Target, a DUF3219 family protein from Bacillales: MAKQVILNGNRIDVYNYKEETVAEKGEQAIHLSFDFKVSHQEYHDITTLLYDLYFDVSVPEDALEFRGMIDKYYTSLTNLYEEDAVGEFHLELKETDGEED

Starting nanobody binder, numbered sequentially along the chain: QVQLAETGGGLVQPGGARTLSCAASESIISTYDIGWYRQAPGKPRELVAEIKSDGEIEYGDSLKGRFTISRDNAANTVNLQMNNLAPEDTALYYCNAFYEDDYGPAMYWGQGTQVTVSS

This is the structural model for those sequences.
Amino acid sequence: MAKQVILNGNRIDVYNYKEETVAEKGEQAIHLSFDFKVSHQEYHDITTLLYDLYFDVSVPEDALEFRGMIDKYYTSLTNLYEEDAVGEFHLELKETDGEED
Amino acid sequence: QVQLAETGGGLVQPGGARTLSCAASESIISTYDIGWYRQAPGKPRELVAEIKSDGEIEYGDSLKGRFTISRDNAANTVNLQMNNLAPEDTALYYCNAFYEDDYGPAMYWGQGTQVTVSS
């Protein structure tokens, strides 16, 4: 709850946050990994957001901004009977070359 | 969780053919929508072909019937047959898996396999 990630202007409160720099194809790239909860009321907006290929990513607490794309996401929801619970999302992002403009 | 591995890339001469294979670490090929995408340098990633869990197939507009996607449930793979390759087909080819039910979605990208069509 103390950590926030902003994806295309959409603020997400995250936990299990991990940030690393990975050397791939001879270049350093930022990789993020984190979890977040999505209520029933938030589900449509969040899944619509996750259909985008590319993201302006901001992590304000770390003064970190980069252009990225999702590497994977999935849910771990195991109990349909919990009120207001839609899922617990896991998301992994990687920095891209900035191929837009 | 799920890991996707693309194979079959490499150097090919114009007019040649290639088959790419997407293998999954779990038996998901029959239950997920599986797609092939490609990304050439300086261009956005674009759909090449997708096969839905119900068997529906979609191809990208620019492929002119040269590419065929198929699912092999026994091998747990989705294959992309590419024919009459041209330099414009040079790209990183990525496998994508997507699934959604009442409990929410899952989406995975592979690392990609390079196809290079030399002139």

Every structure and binding effect reported here was predicted by computation rather than measured.

## Mutant 1

Y103V/A106V/Y108G, all in the binder's CDR3, scored far below the starting design, which remained the template. Y103 had rested against target L77 and hydrogen-bonded through its backbone to target T75. A106 had contacted target Y74, and Y108 target K72 and Y74. The mutant could not be placed reliably on the target, and no single replacement could be blamed.

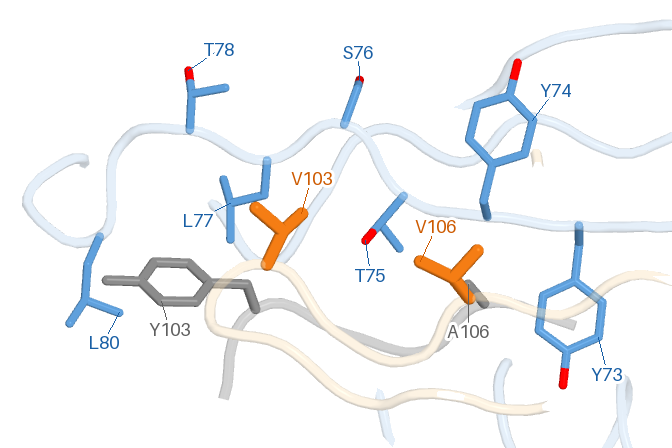
Y103V/A106V laid onto the template's pose near target Y74, T75 and L77, with old side chains gray, new ones orange and target residues blue. The close-ups each come from a single predicted structure, whose polar contacts are dashed; a bond that most other predictions lack is treated as absent in the text.

## Mutant 2

Y103I alone was predicted to be damaging. It exchanged the aromatic ring that lay against target L77 for a smaller, β-branched side chain, and no dependable binding mode emerged. Hydrophobicity alone was apparently not enough at this position.

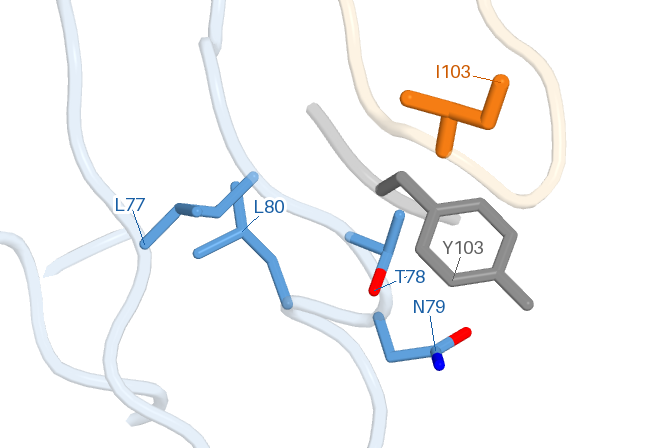
Y103I beside target L77, T78, N79 and L80.

## Mutant 3

Y103L/G104V/Y108D scored far below the template. Both tyrosines were removed, one from target L77 and the other from target K72 and Y74. Valine added bulk where the flexible G104 had grazed target Y43 and T75. The modelled complex was too uncertain to separate these effects.

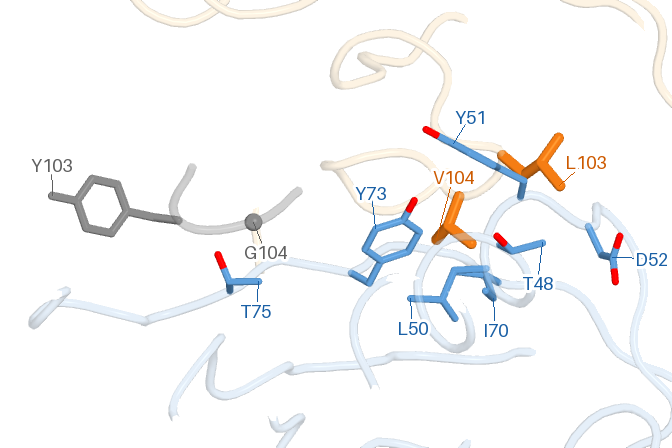
Y103L/G104V laid onto the template's pose, with target L50, Y51, Y73 and T75.

## Mutant 4

The CDR3 replacements F98R/G104N/P105N were predicted to be advantageous, and this mutant became the template. R98 kept the phenylalanine's packing against Y51, in a target helix, and added a hydrogen bond to Y73, in a target strand. Arginine can do both because its long aliphatic stem ends in a hydrogen-bond donor.

N105 gave up proline's packing against target Y43, T47 and F89 but retained contact with Y73 and backbone pairing with T75, adding a hydrogen bond to each. N104 remained peripheral. Elsewhere, the hydrogen bonds from binder E100 to target Y43 and from binder Y103 to target T75 disappeared. The gain could not be assigned to one replacement.

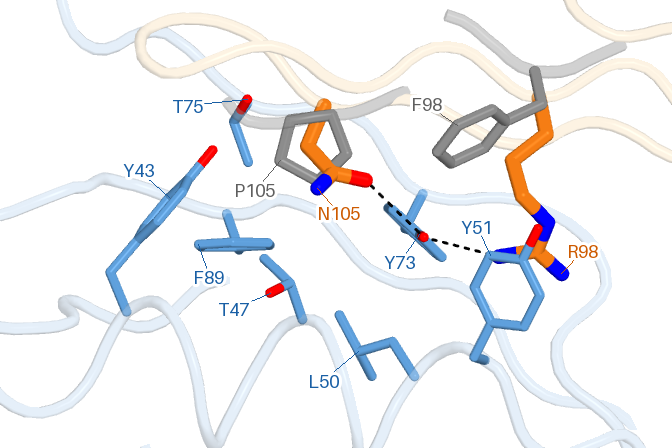
P105N/F98R among target Y43, T47, Y51, Y73, T75 and F89.

## Mutant 5

R98L scored far below the new template. Leucine is hydrophobic but cannot reproduce arginine's hydrogen bond to target Y73, and it has less reach toward target Y51. Either might explain the result, although the mutant gave no trustworthy pose to check.

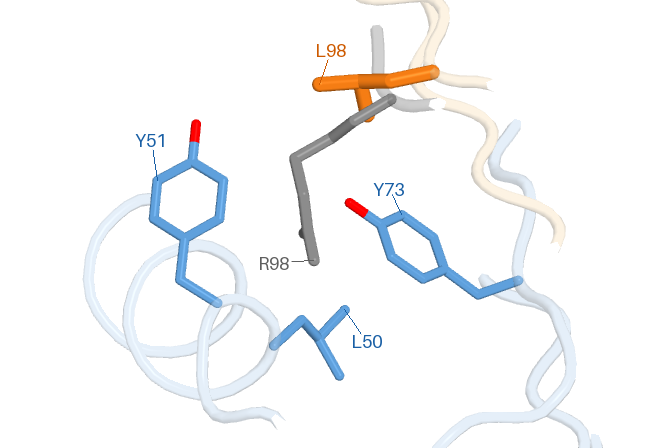
R98L near target L50, Y51 and Y73.

## Mutant 6

Y32W/N104S scored above the template and was carried forward. Position 32, in CDR1, had no consistent target contact with either aromatic residue. S104 brushed target Y43 and T75 as asparagine had, without the faint contact to L77. These contacts did not explain the gain.

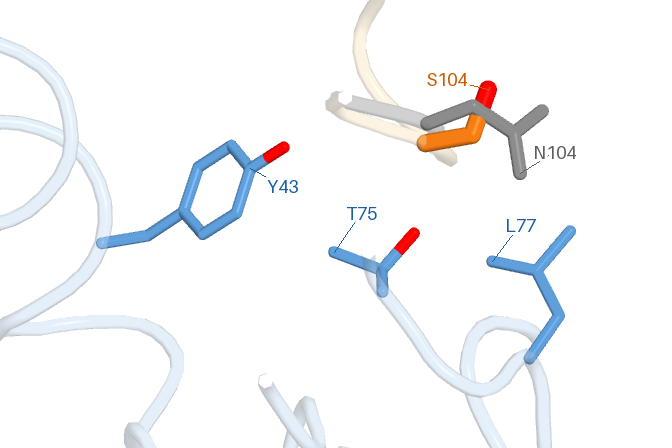
N104S beside target Y43, T75 and L77.

## Mutant 7

Y103H/M107T was predicted to be severely damaging. In this template, Y103 only skimmed target T75 and Y81, whereas M107 lay against target I70 and Y73 and paired its backbone with Y73. A short, polar threonine would probably cover that surface poorly, but the mutant's placement was uncertain and M107T was not tested alone.

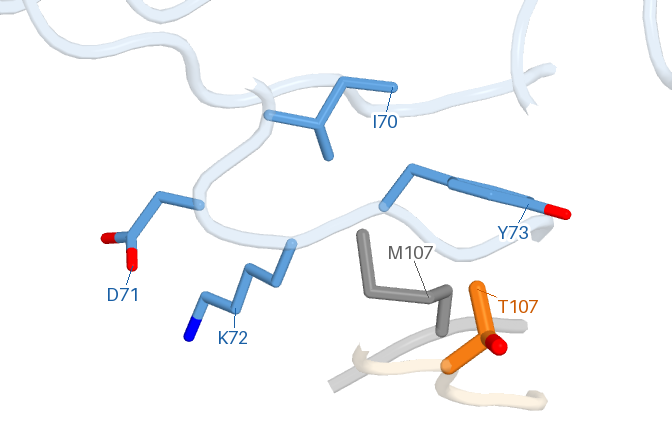
M107T alongside target I70, D71, K72 and Y73.

## Mutant 8

R98F, a return to the starting residue, scored far below the template. Phenylalanine still packed against target Y51 but lost the hydrogen bond to target Y73, and binder P44 lost contact with target Y54. This single replacement isolated the value of R98 and suggested that packing against Y51 was insufficient without the polar group.

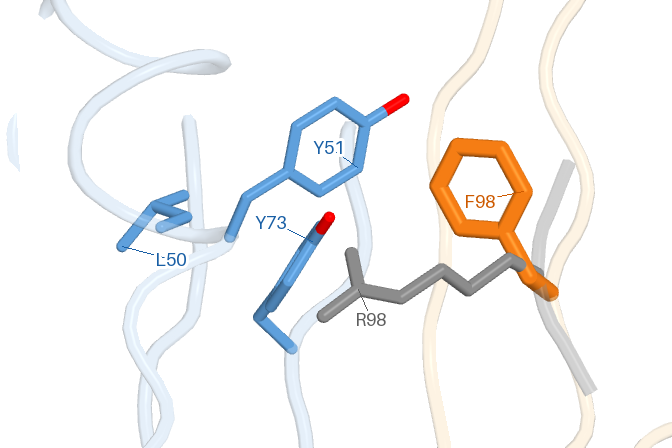
R98F with target L50, Y51 and Y73.

## Mutant 9

With Y103R/M107L/Y108L, the design scored far below the template. The replacements put a charge at peripheral position 103, branched the side chain that had fitted against target I70 and Y73, and removed the ring lying against target K72. No reliable complex was obtained to show which mattered most.

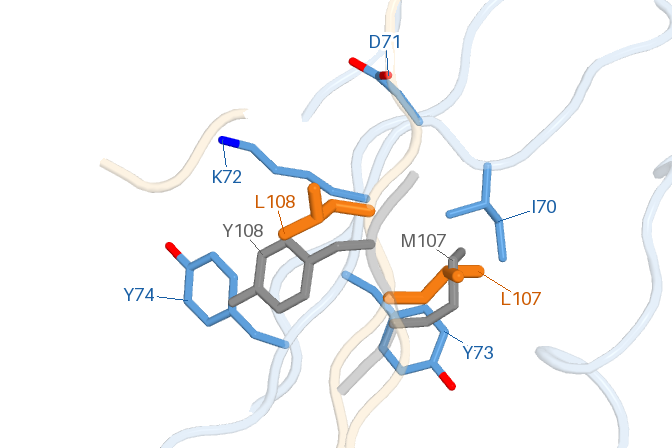
M107L/Y108L along target I70 to Y74.

## Mutant 10

R98K/N105D/Y108F was predicted to be strongly damaging. D105 preserved the hydrogen bonds to target Y73 and T75, though not the contact N105 made with target F89 in this template. F108 stayed against target K72 and also reached Y74. K98, however, held neither target Y51 nor Y73. That loss was the likeliest cause, suggesting that positive charge could not substitute for arginine's flat guanidinium group.

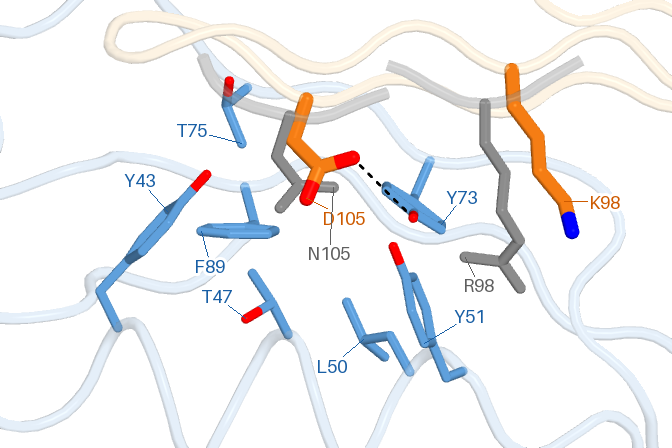
N105D/R98K among target Y51, Y73, T75 and F89.

## Mutant 11

S104G/N105M/M107G scored far below the template. G104 gained a backbone hydrogen bond to target Y43. M105 packed against target T47, L50, Y73 and F89, but of asparagine's hydrogen bonds it kept only the backbone pairing with T75. G107 remained paired with target Y73 while losing all packing against it and I70. The new contacts apparently did not offset these losses.

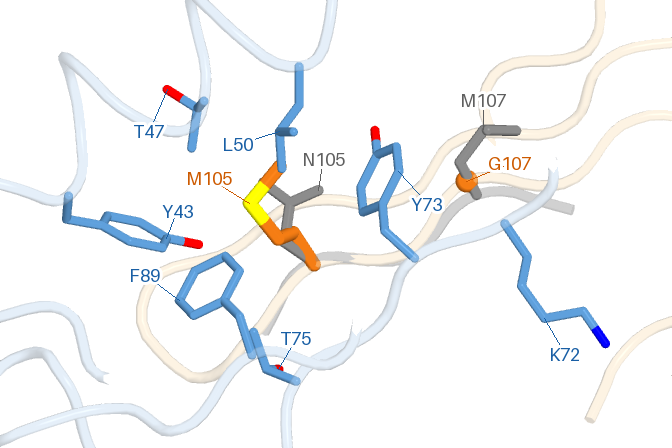
N105M/M107G with target T47, L50, Y73, T75 and F89.

## Mutant 12

The pair R98F/S104G was predicted to be highly damaging. It removed arginine's hydrogen-bonding group, which had engaged target Y73, and a serine with little target contact. Although the binding mode was unresolved, the earlier result for R98F alone suggested that this replacement could account for the decline.

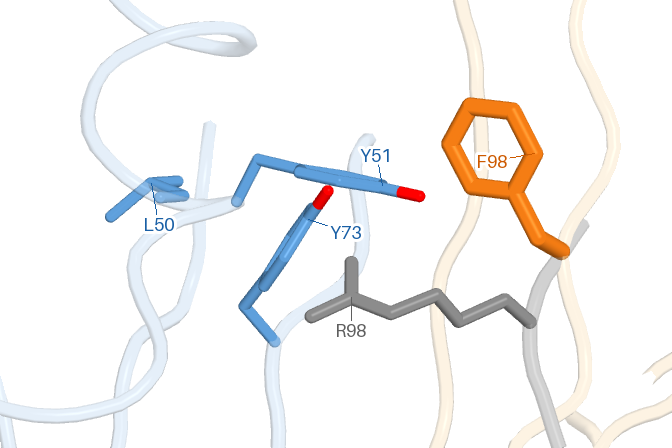
R98F beside target L50, Y51 and Y73.

## Mutant 13

D33T/S104D/A106K scored far below the template. D33, in CDR1, had made no lasting target contact. The other replacements introduced charges where small residues had bordered target Y43 and T75 (S104) or rested on target Y74 (A106). Without a credible pose, the cause remained open.

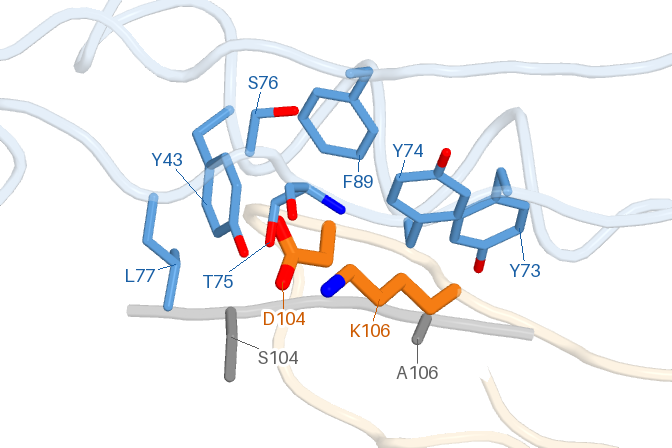
S104D/A106K laid onto the template's pose near target Y43, Y74 and T75.

## Mutant 14

On its own, A106K was predicted to be damaging. Lysine maintained the contact with target Y74, but neighbouring binder N105 no longer packed against target Y73 and F89. Binder E100 regained its hydrogen bond to target Y43, binder M107 reached target K72, and binder R45 was no longer near the like-charged target K94. The longer side chain may have disturbed the loop's fit enough to outweigh these changes.

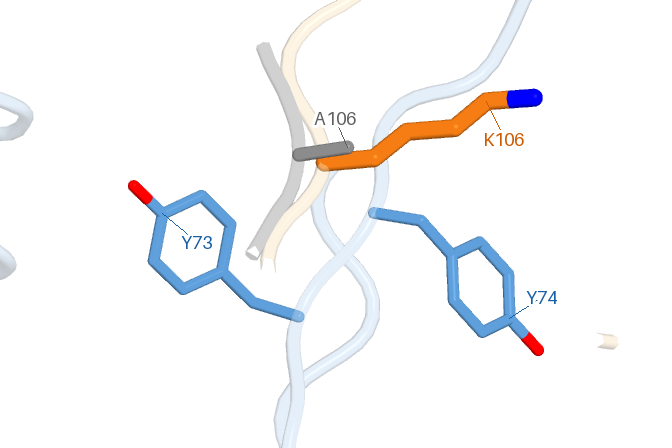
A106K next to target Y73 and Y74.

## Mutant 15

D33G/R98P/Y108S scored far below the template. Proline eliminated the side chain that had bridged target Y51 and Y73 and would also constrain the backbone, while serine removed the ring on target K72. D33 had lacked a steady target partner. The mutant's own contacts could not be established.

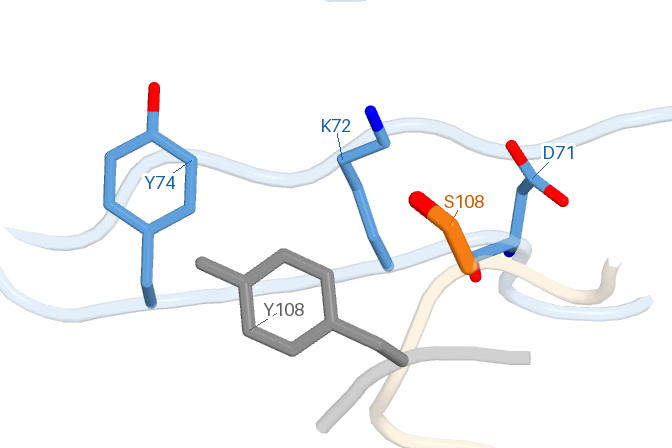
Y108S laid onto the template's pose beside target D71, K72 and Y74.

## Mutant 16

R98N/D101Q/S104N was predicted to be very damaging. D101 and S104 had touched target Y43 only lightly, and N104 had appeared in an earlier template. Suspicion therefore fell on N98, polar but probably too short to span target Y51 and Y73, though no dependable pose supported this inference.

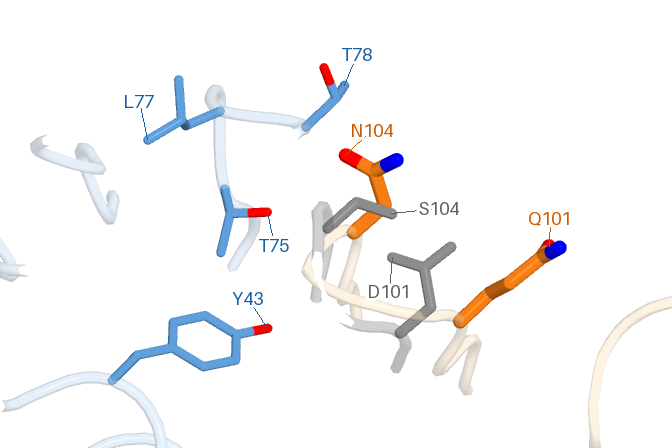
S104N/D101Q near target Y43, T75, L77 and T78.

## Mutant 17

The single replacement R98Y scored far below the template. In principle, tyrosine offered a ring for target Y51 and a hydroxyl for target Y73, yet the mutant found no convincing placement. The site seemed to depend on arginine's particular shape and donor geometry.

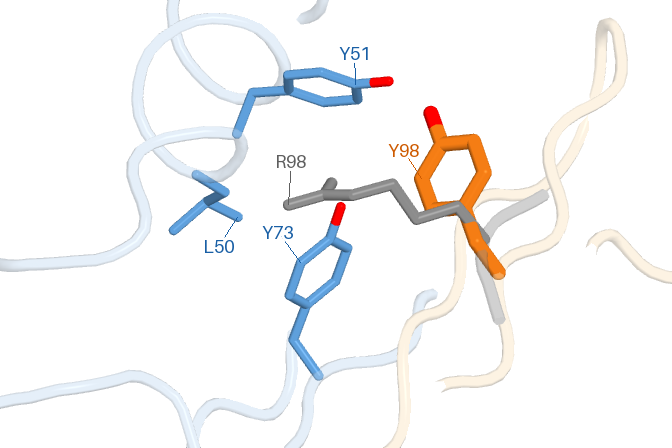
R98Y near target L50, Y51 and Y73.

## Mutant 18

N105A was predicted to be advantageous and was retained. Alanine gave up the hydrogen bond to target Y73 and the packing against Y73 and F89, but kept both backbone hydrogen bonds to target T75. Meanwhile, binder E100 gained packing and a hydrogen bond with target T47, and the backbone of binder S104 bonded to target Y43. The smaller side chain may have let CDR3 settle against the target helix while staying paired with the strand.

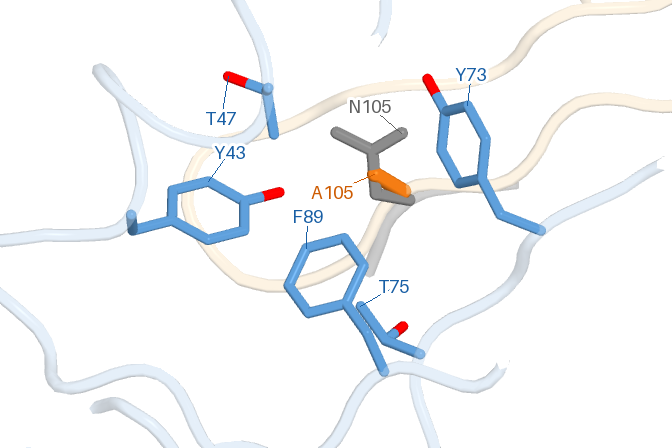
N105A among target Y43, T47, Y73, T75 and F89.

## Final design and target preferences

Mutant 18 was the best design overall. It carried Y32W/F98R/G104S/P105A relative to the starting design and scored far above it.

Final sequence: QVQLAETGGGLVQPGGARTLSCAASESIISTWDIGWYRQAPGKPRELVAEIKSDGEIEYGDSLKGRFTISRDNAANTVNLQMNNLAPEDTALYYCNARYEDDYSAAMYWGQGTQVTVSS

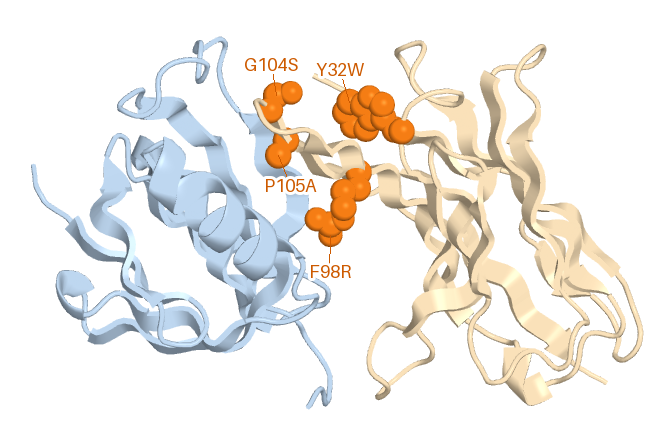
The final complex, with the target pale blue, the binder pale orange and the Y32W/F98R/G104S/P105A side chains as orange spheres.

The predictions favored a CDR3 running along the target strand, with the backbones of binder residues 105 and 107 paired to target T75 and Y73. Binder E100, D101 and S104 hydrogen-bonded to the target helix at T47 or Y43. The framework extended the interface: Q1 met target K72 and Y74, P44 and R45 met target Y54, and W109 met target L53, I70 and D71.

The clearest side-chain preference was for arginine at binder position 98, bridging target Y51 and Y73. Small residues suited 105 and 106, where alanine scored above asparagine and lysine, respectively. Tyrosine was preferred to isoleucine at 103 and finally rested on target L80. The predictions also supported keeping methionine at 107, against target I70 and Y73, and an aromatic ring at 108, against target K72 and Y74, although these were changed only in combinations. W32 and S104 were favored only as a pair. The main changes to avoid were replacing R98, even with a hydrophobic or aromatic residue, putting lysine at 106 and, less certainly, trimming the side chains at 107 and 108.